The target is a core-binding (CB) domain-containing protein from Bacillota. Its site is mostly helical, with aromatic and other hydrophobic side chains lying among polar ones, and the binder is a 121-residue nanobody.

Target sequence: MATDFVEKFKRYLQEDGKSAKTIESYVGDIAGFVAYLQNMGVKFQGELKRFYVTSFRNHIIESQYEIATINKKINSLQAFNKFLVKNNFSNENVVDIRKDRMKV

Starting nanobody: QVQLVESGGGLVQAGGSLRLSCTASGYISSLLPMAWYRQAPGKERELVAAIDLDGDTYYADSVKGRFTISRDNTKNTVSLQMDSLKPEDTAVYYCNAFVFDRGRPGIDHFWGQGTQVTVSS

A model of the two together, with the target as the first chain:
Amino acid sequence: MATDFVEKFKRYLQEDGKSAKTIESYVGDIAGFVAYLQNMGVKFQGELKRFYVTSFRNHIIESQYEIATINKKINSLQAFNKFLVKNNFSNENVVDIRKDRMKV
Amino acid sequence: QVQLVESGGGLVQAGGSLRLSCTASGYISSLLPMAWYRQAPGKERELVAAIDLDGDTYYADSVKGRFTISRDNTKNTVSLQMDSLKPEDTAVYYCNAFVFDRGRPGIDHFWGQGTQVTVSS
Repeated sequence: MATDFVEKFKRYLQEDGKSAKTIESYVGDIAGFVAYLQNMGVKFQGELKRFYVTSFRNHIIESQYEIATINKKINSLQAFNKFLVKNNFSNENVVDIRKDRMKV
Repeated sequence: QVQLVESGGGLVQAGGSLRLSCTASGYISSLLPMAWYRQAPGKERELVAAIDLDGDTYYADSVKGRFTISRDNTKNTVSLQMDSLKPEDTAVYYCNAFVFDRGRPGIDHFWGQGTQVTVSS
């Protein structure tokens, strides 16, 4: 289930020694991302795909978040992608910071 | 005020091809992404394919390699080329456009009326 990956990510960050505030921030962003995919009808099973990232990015841009907030959410997606790859849920990194972060 | 009009459905033999088309009219500047869903009798509606403004695509596993989604932003048209059709592809196919609700969290969907695709064995 998609929420299982959010909890697995939380545990990964705890084991990595992240502060509680950092964990809450990253996990909150990923929960929002997974909820976006569920609303679309995507059954997220661990493999992150480029479409998921780009459509979510366009969604949060259209939702009028501040640029800094958008870029923070993209950073959270990158951390999640690395977690998924490290744990063999995804085959590759599909988040590209150079392309996906908004320029100031 | 967005209206979606599907076309291209019909009856086809297994192994055949169909091309669905959907044209959006009305105010669509905020529409991201566009998609095709389908619903067979007795089943839930399922996402088949989607394409965003950047051209990145999504396909359900059941259609990957057989279906191709494409988008013409100048005509506000999304198309679904369906090759190697199987009886299991029989369903009503719905065009969908995603619209962000700027006043509330989440996505609003605009749906077409649907077009029947029937694949005979």

Numbering runs sequentially along each chain, not by an antibody scheme. Every structure and every change in binding here is computed, and none is confirmed by measurement.

At the start, the binder's Pro33, Ala50, Asp52, Asp56 and Tyr58 surround target Phe51, and both aspartates hydrogen-bond to target Thr54. From CDR3, Phe98 meets target Met40, Phe100 meets Glu62, and Ile107 meets Tyr36 and His59. Each step is made on the best design so far and compared with it.

How would binding shift if the binder took on I51Y and D52M in CDR2? It would likely weaken sharply. Binder Ile51 only grazes target Phe51, whereas Asp52 rests against that ring and bonds to Thr54. Methionine cannot replace that bond, and tyrosine may crowd the loop, but the variant has no reliable pose to tell us which matters.

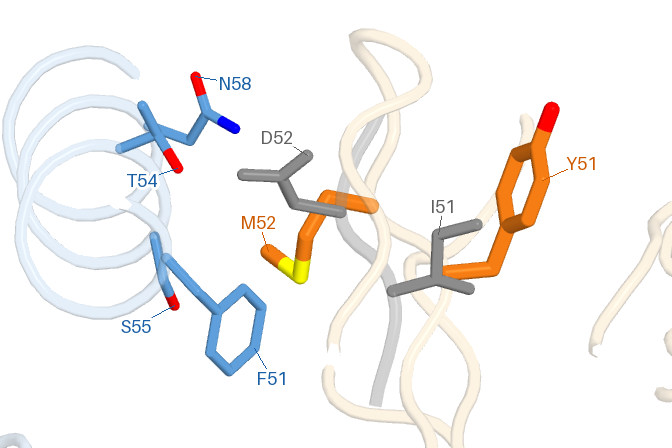
I51Y and D52M beside target Phe51, Thr54, Ser55 and Asn58, with old side chains gray, new ones orange and target residues blue. Dashes in these pictures mark polar contacts in a single prediction; the text follows the consensus of the predictions, so the two can differ.

With D52N alone, would the nanobody hold on more firmly? Yes, the prediction is a firmer hold. Asn52 keeps the contacts with target Phe51 and Thr54 and adds a hydrogen bond to Ser55. An amide is about the size of a carboxylate but can donate as well as accept, which probably suits these two hydroxyls. Binder Leu31 also gains contact with target Asn58 and Glu62, and binder Asp54 with Thr54. We carry D52N forward.

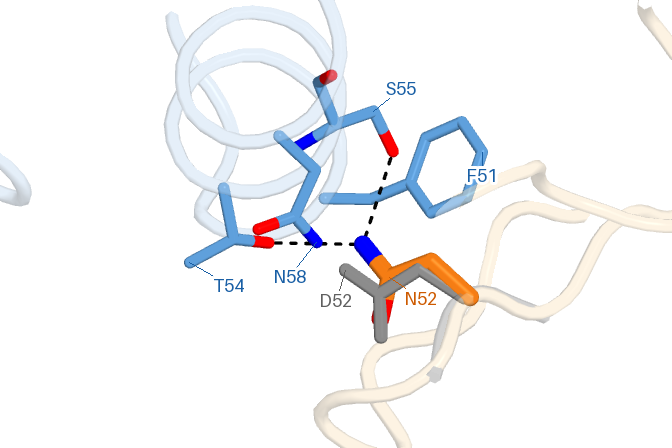
D52N beside target Phe51, Thr54, Ser55 and Asn58.

How do L31F in CDR1 and D56S in CDR2 alter recognition of the target? Predicted recognition becomes far worse. Binder Leu31 lies against target Asn58 and Glu62, while Asp56 touches Arg50 and Phe51 and bonds to Thr54. The ring may be too bulky or the serine too short, but no dependable pose emerges.

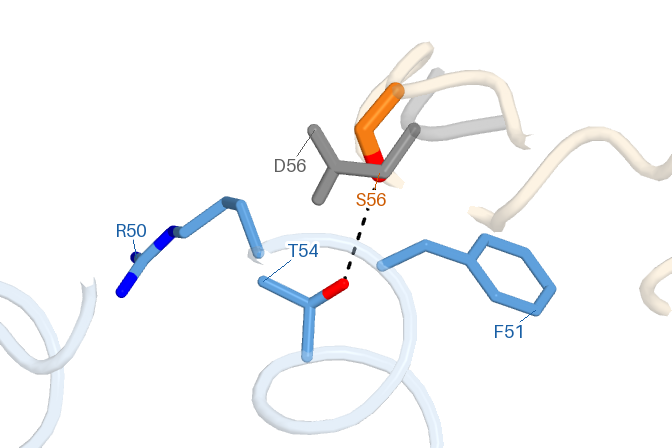
D56S beside target Arg50, Phe51 and Thr54.

How would you rate D56E together with F100W in CDR3? Neutral for binding, most likely. The longer Glu56 still touches target Arg50, Phe51 and Thr54 but loses the hydrogen bond. Trp100 lies on target His59 and Glu62, where Phe100 lay on Ser63. Both may be tolerated, or their effects may cancel, and we keep neither.

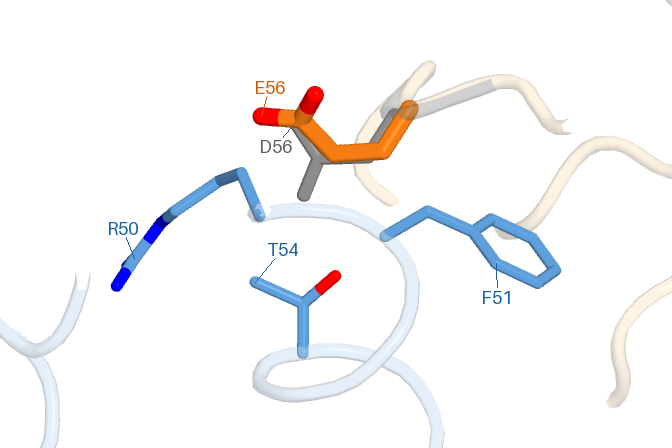
D56E beside target Arg50, Phe51 and Thr54.

True or false: A50V in CDR2 with R102Y in CDR3 would favor binding. False; the pair is predicted to disfavor it strongly, and leaves no trustworthy pose. Binder Ala50 sits against target Phe51, while Arg102 only brushes Gln64. A branched valine may not fit beside the ring, though this step cannot separate the two substitutions.

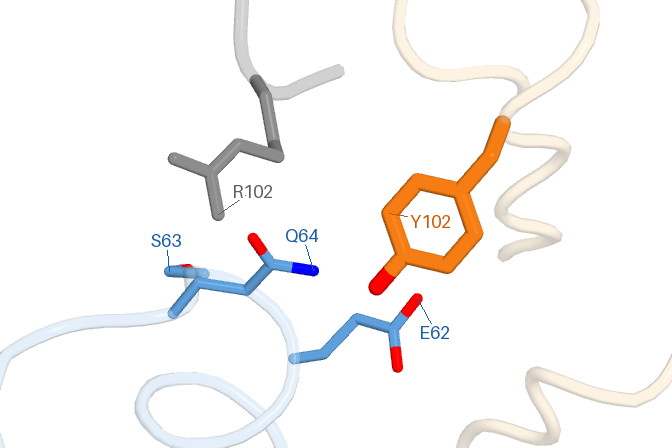
R102Y, laid onto the earlier pose, beside target Glu62, Ser63 and Gln64.

How would N52M and F100E change engagement with the target? Modelled engagement weakens greatly, with no convincing pose. Methionine cannot reproduce binder Asn52's bonds to target Thr54 and Ser55. Glutamate replaces a ring that touched target Ser63 with a negative charge near Glu62. Either could be costly.

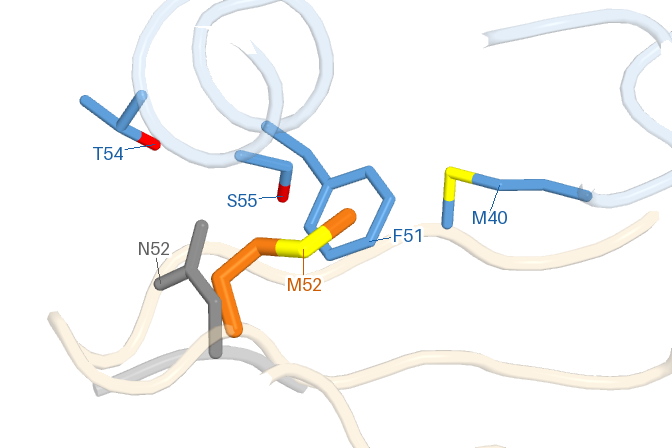
N52M, laid onto the earlier pose, beside target Met40, Phe51, Thr54 and Ser55.

Where would binding go with A50S and N52R? It would probably fall a long way. Both binder positions touch target Phe51, and the variant cannot be placed with confidence. Serine brings a hydroxyl to a hydrophobic contact, and arginine is probably too long to bond to Thr54 and Ser55 as asparagine does.

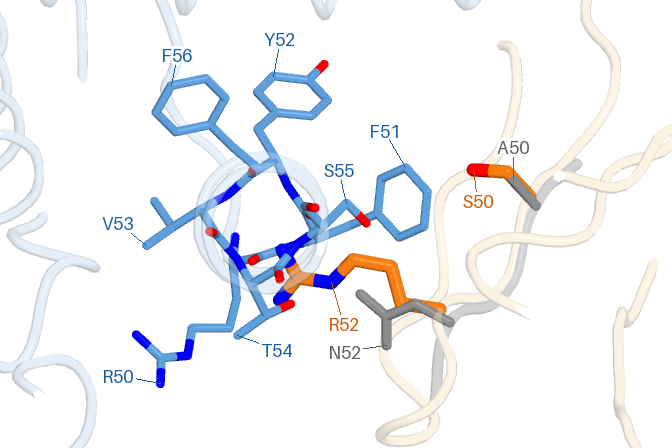
A50S and N52R, laid onto the earlier pose, beside the target stretch from Arg50 to Phe56.

Would P33V in CDR1 and L53R in CDR2 give a firmer grip? Yes, a firmer grip is expected. Binder Val33 touches target Phe51, as proline did. Leu53 hardly reached target Asn58, but Arg53 forms a salt bridge with Glu62, while binder Leu31 loses its contacts with both. The charge pair is a plausible source of the gain, although valine may contribute. Both substitutions stay.

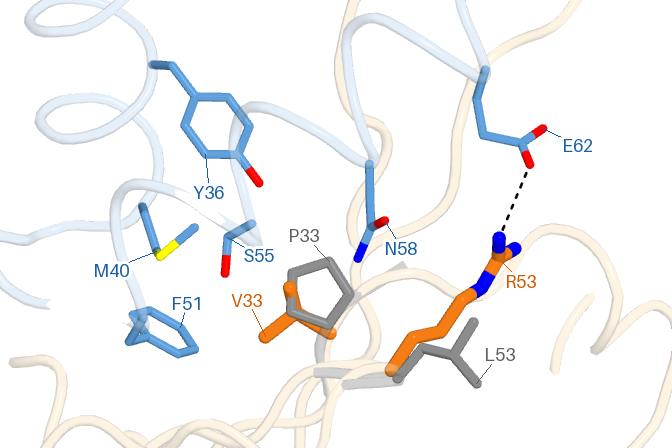
P33V and L53R beside target Tyr36, Met40, Phe51, Ser55, Asn58 and Glu62.

What do N52H and, in CDR3, G106D do to recognition? It is predicted to worsen greatly, and no clear pose survives. Histidine can form hydrogen bonds, but its ring may not fit where binder Asn52 meets target Phe51, Thr54 and Ser55. Gly106 has no stable contact, though aspartate could disturb its loop.

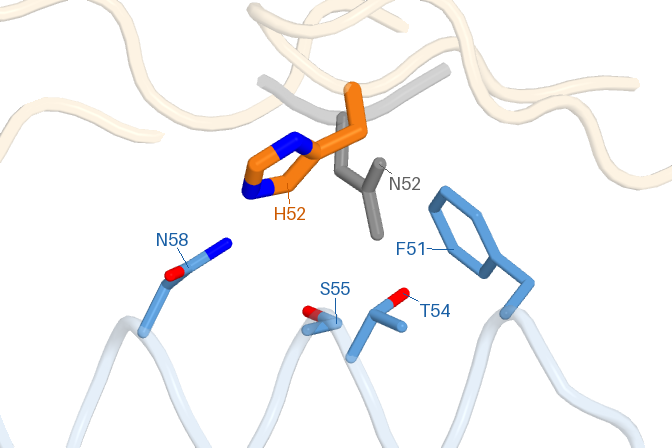
N52H beside target Phe51, Thr54, Ser55 and Asn58.

What rating does G106S earn on its own? Probably neutral for binding. Neither glycine nor serine makes lasting contact with the target, so this binder position seems to accept a small side chain without benefiting. Glycine remains.

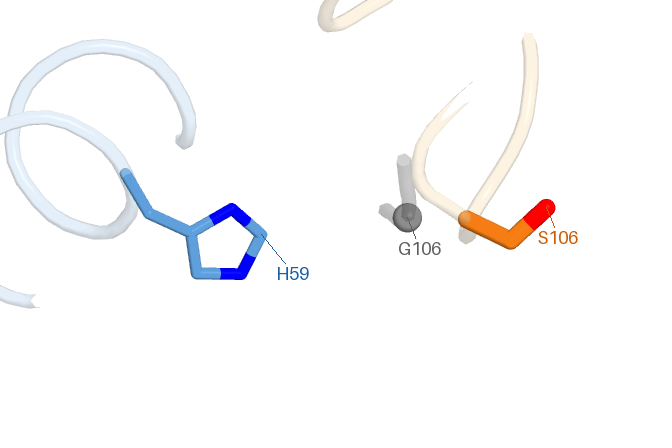
G106S with target His59.

Is it true that D54W in CDR2 with F100W would favor binding? No, predicted binding is far weaker. Binder Asp54 touches target Thr54 and hydrogen-bonds to Asn58, whereas Trp54 merely leans on Asn58. At position 100, the contacts move from target Glu62 and Ser63 to His59 and Glu62. Since F100W appeared earlier in a neutral pair, suspicion falls on the loss of Asp54, without proof.

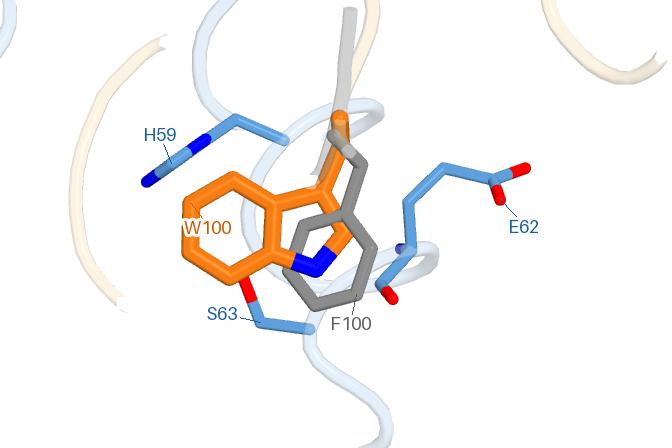
F100W beside target His59, Glu62 and Ser63.

How would engagement respond to N52D and T57V in CDR2? It is computed to weaken severely, with no reliable pose. Binder Thr57 scarcely meets target Phe51, and restoring Asp52 presumably gives up the bond to Ser55. Yet the starting design has a pose with Asp52, so valine or the intervening substitutions may also matter.

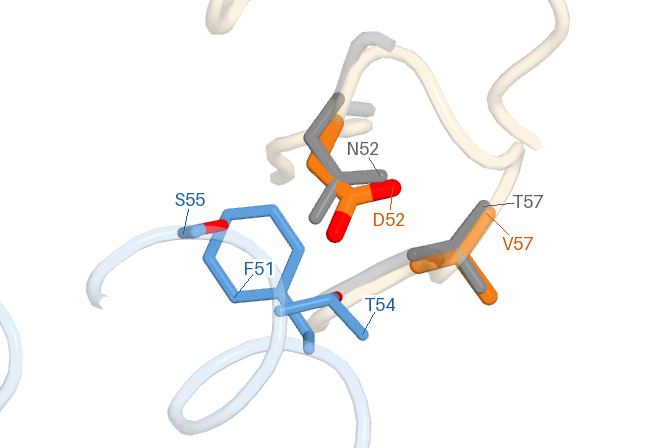
N52D and T57V, laid onto the earlier pose, beside target Phe51, Thr54 and Ser55.

How would binding shift with T57I alone? It would probably not shift. Isoleucine, like threonine, only skims target Phe51, so the added hydrophobic surface seems to find little to cover. We keep Thr57.

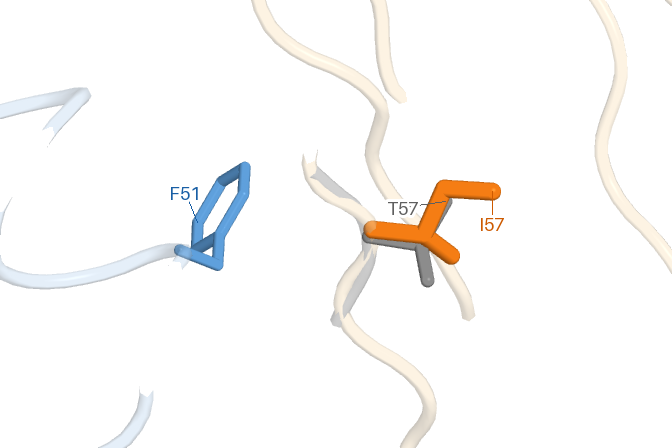
T57I beside target Phe51.

Would the binder hold tighter with L32Y in CDR1 and R102L? No, it is expected to hold less tightly. Binder Leu32 rests on target His59, while Tyr32 lies against Asn58 and Glu62 instead. Leu102 loses arginine's faint contact with Gln64. Binder Phe100 also leaves target Ser63, and binder His109 loses a hydrogen bond to Asn39, suggesting that the disturbance spreads along CDR3.

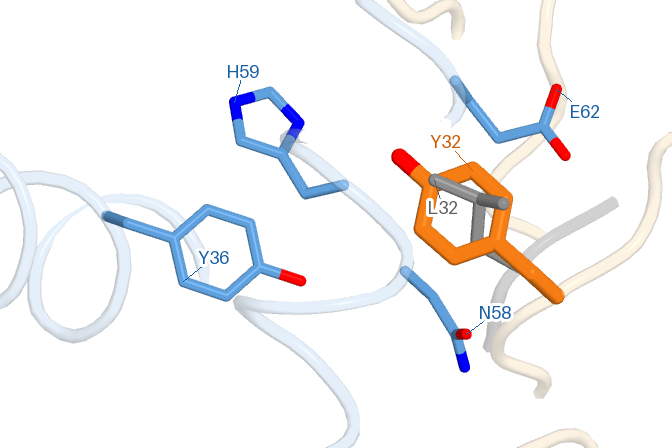
L32Y beside target Tyr36, Asn58, His59 and Glu62.

How is recognition altered by P105G and I107S in CDR3? Predicted recognition improves. Position 105 has no stable contact before or after, and Ser107 gives up isoleucine's contact with target Tyr36 to brush His59. Binder Ser30 gains a hydrogen bond to Glu62 and His109 settles against Met40, but binder Tyr37, Leu47 and His109 lose contacts with target Met40, Gly41 and Asn39, respectively. These trades do not clearly explain the gain; perhaps a more flexible loop seats better. We carry both forward.

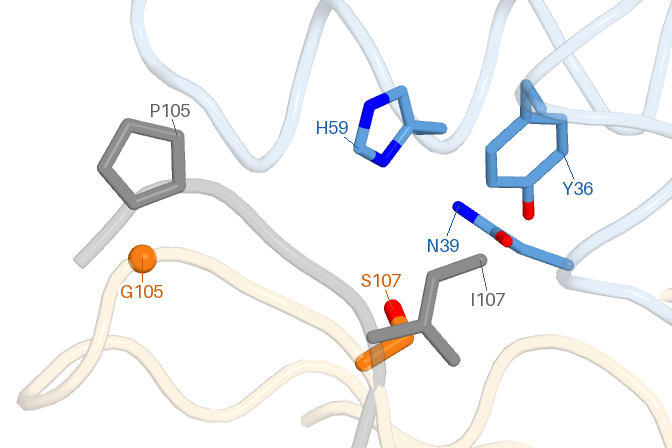
P105G and I107S beside target Tyr36, Asn39 and His59.

How would you rate A50S with F100Y? Harmful to binding, most likely. Binder Ser50 still touches target Phe51, and Tyr100 keeps phenylalanine's contacts with His59, Glu62 and Ser63. The contacts do not explain the loss, though either new hydroxyl might be shielded from water without finding a partner. We keep neither.

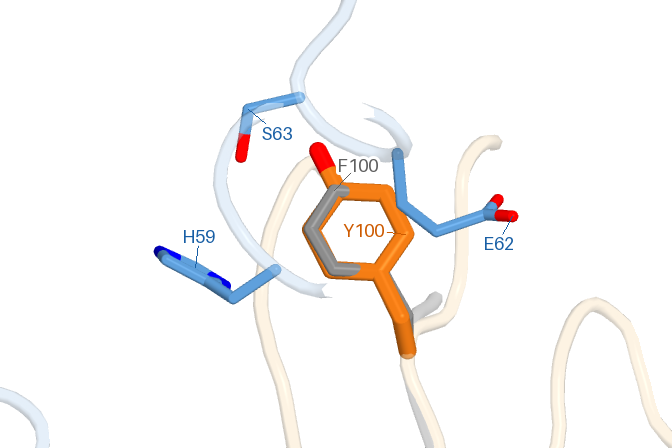
F100Y beside target His59, Glu62 and Ser63.

The best design overall carries P33V, D52N, L53R, P105G and I107S. It has a confidently modelled interface and is predicted to bind far better than the starting nanobody.

Final nanobody: QVQLVESGGGLVQAGGSLRLSCTASGYISSLLVMAWYRQAPGKERELVAAINRDGDTYYADSVKGRFTISRDNTKNTVSLQMDSLKPEDTAVYYCNAFVFDRGRGGSDHFWGQGTQVTVSS

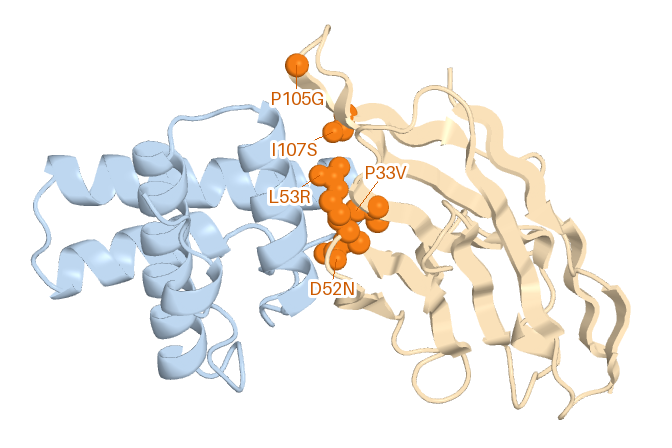
The final complex, with the target pale blue, the binder pale orange and the side chains that differ from the start as orange spheres.

What, then, does this target want? The predictions favor surrounding its Phe51 with small hydrophobic residues at binder positions 33 and 50 and the ring of Tyr58. Along the neighboring polar surface they favor compact hydrogen-bonding side chains: Asn52 for target Thr54 and Ser55, Asp54 for Asn58, and Asp56 for Thr54. Asn52 has the clearest support, since it is tested alone and every variant replacing it fares far worse, albeit always with a second substitution.

Target Glu62 is best met by a positive charge and a hydrogen-bond donor, here Arg53 and Ser30. In CDR3, the favored design lays Phe100 across target His59, Glu62 and Ser63, sets Phe98 and His109 against Asn39 and Met40, and has small residues at 105 and 107.

On evidence from paired substitutions, the predictions argue against long or bulky side chains at binder positions 52 and 54, aromatic rings at 31 and 32, replacing Ala50, and an acid at 100. The substitutions tested alone at the marginal positions 57 and 106 offer no predicted gain.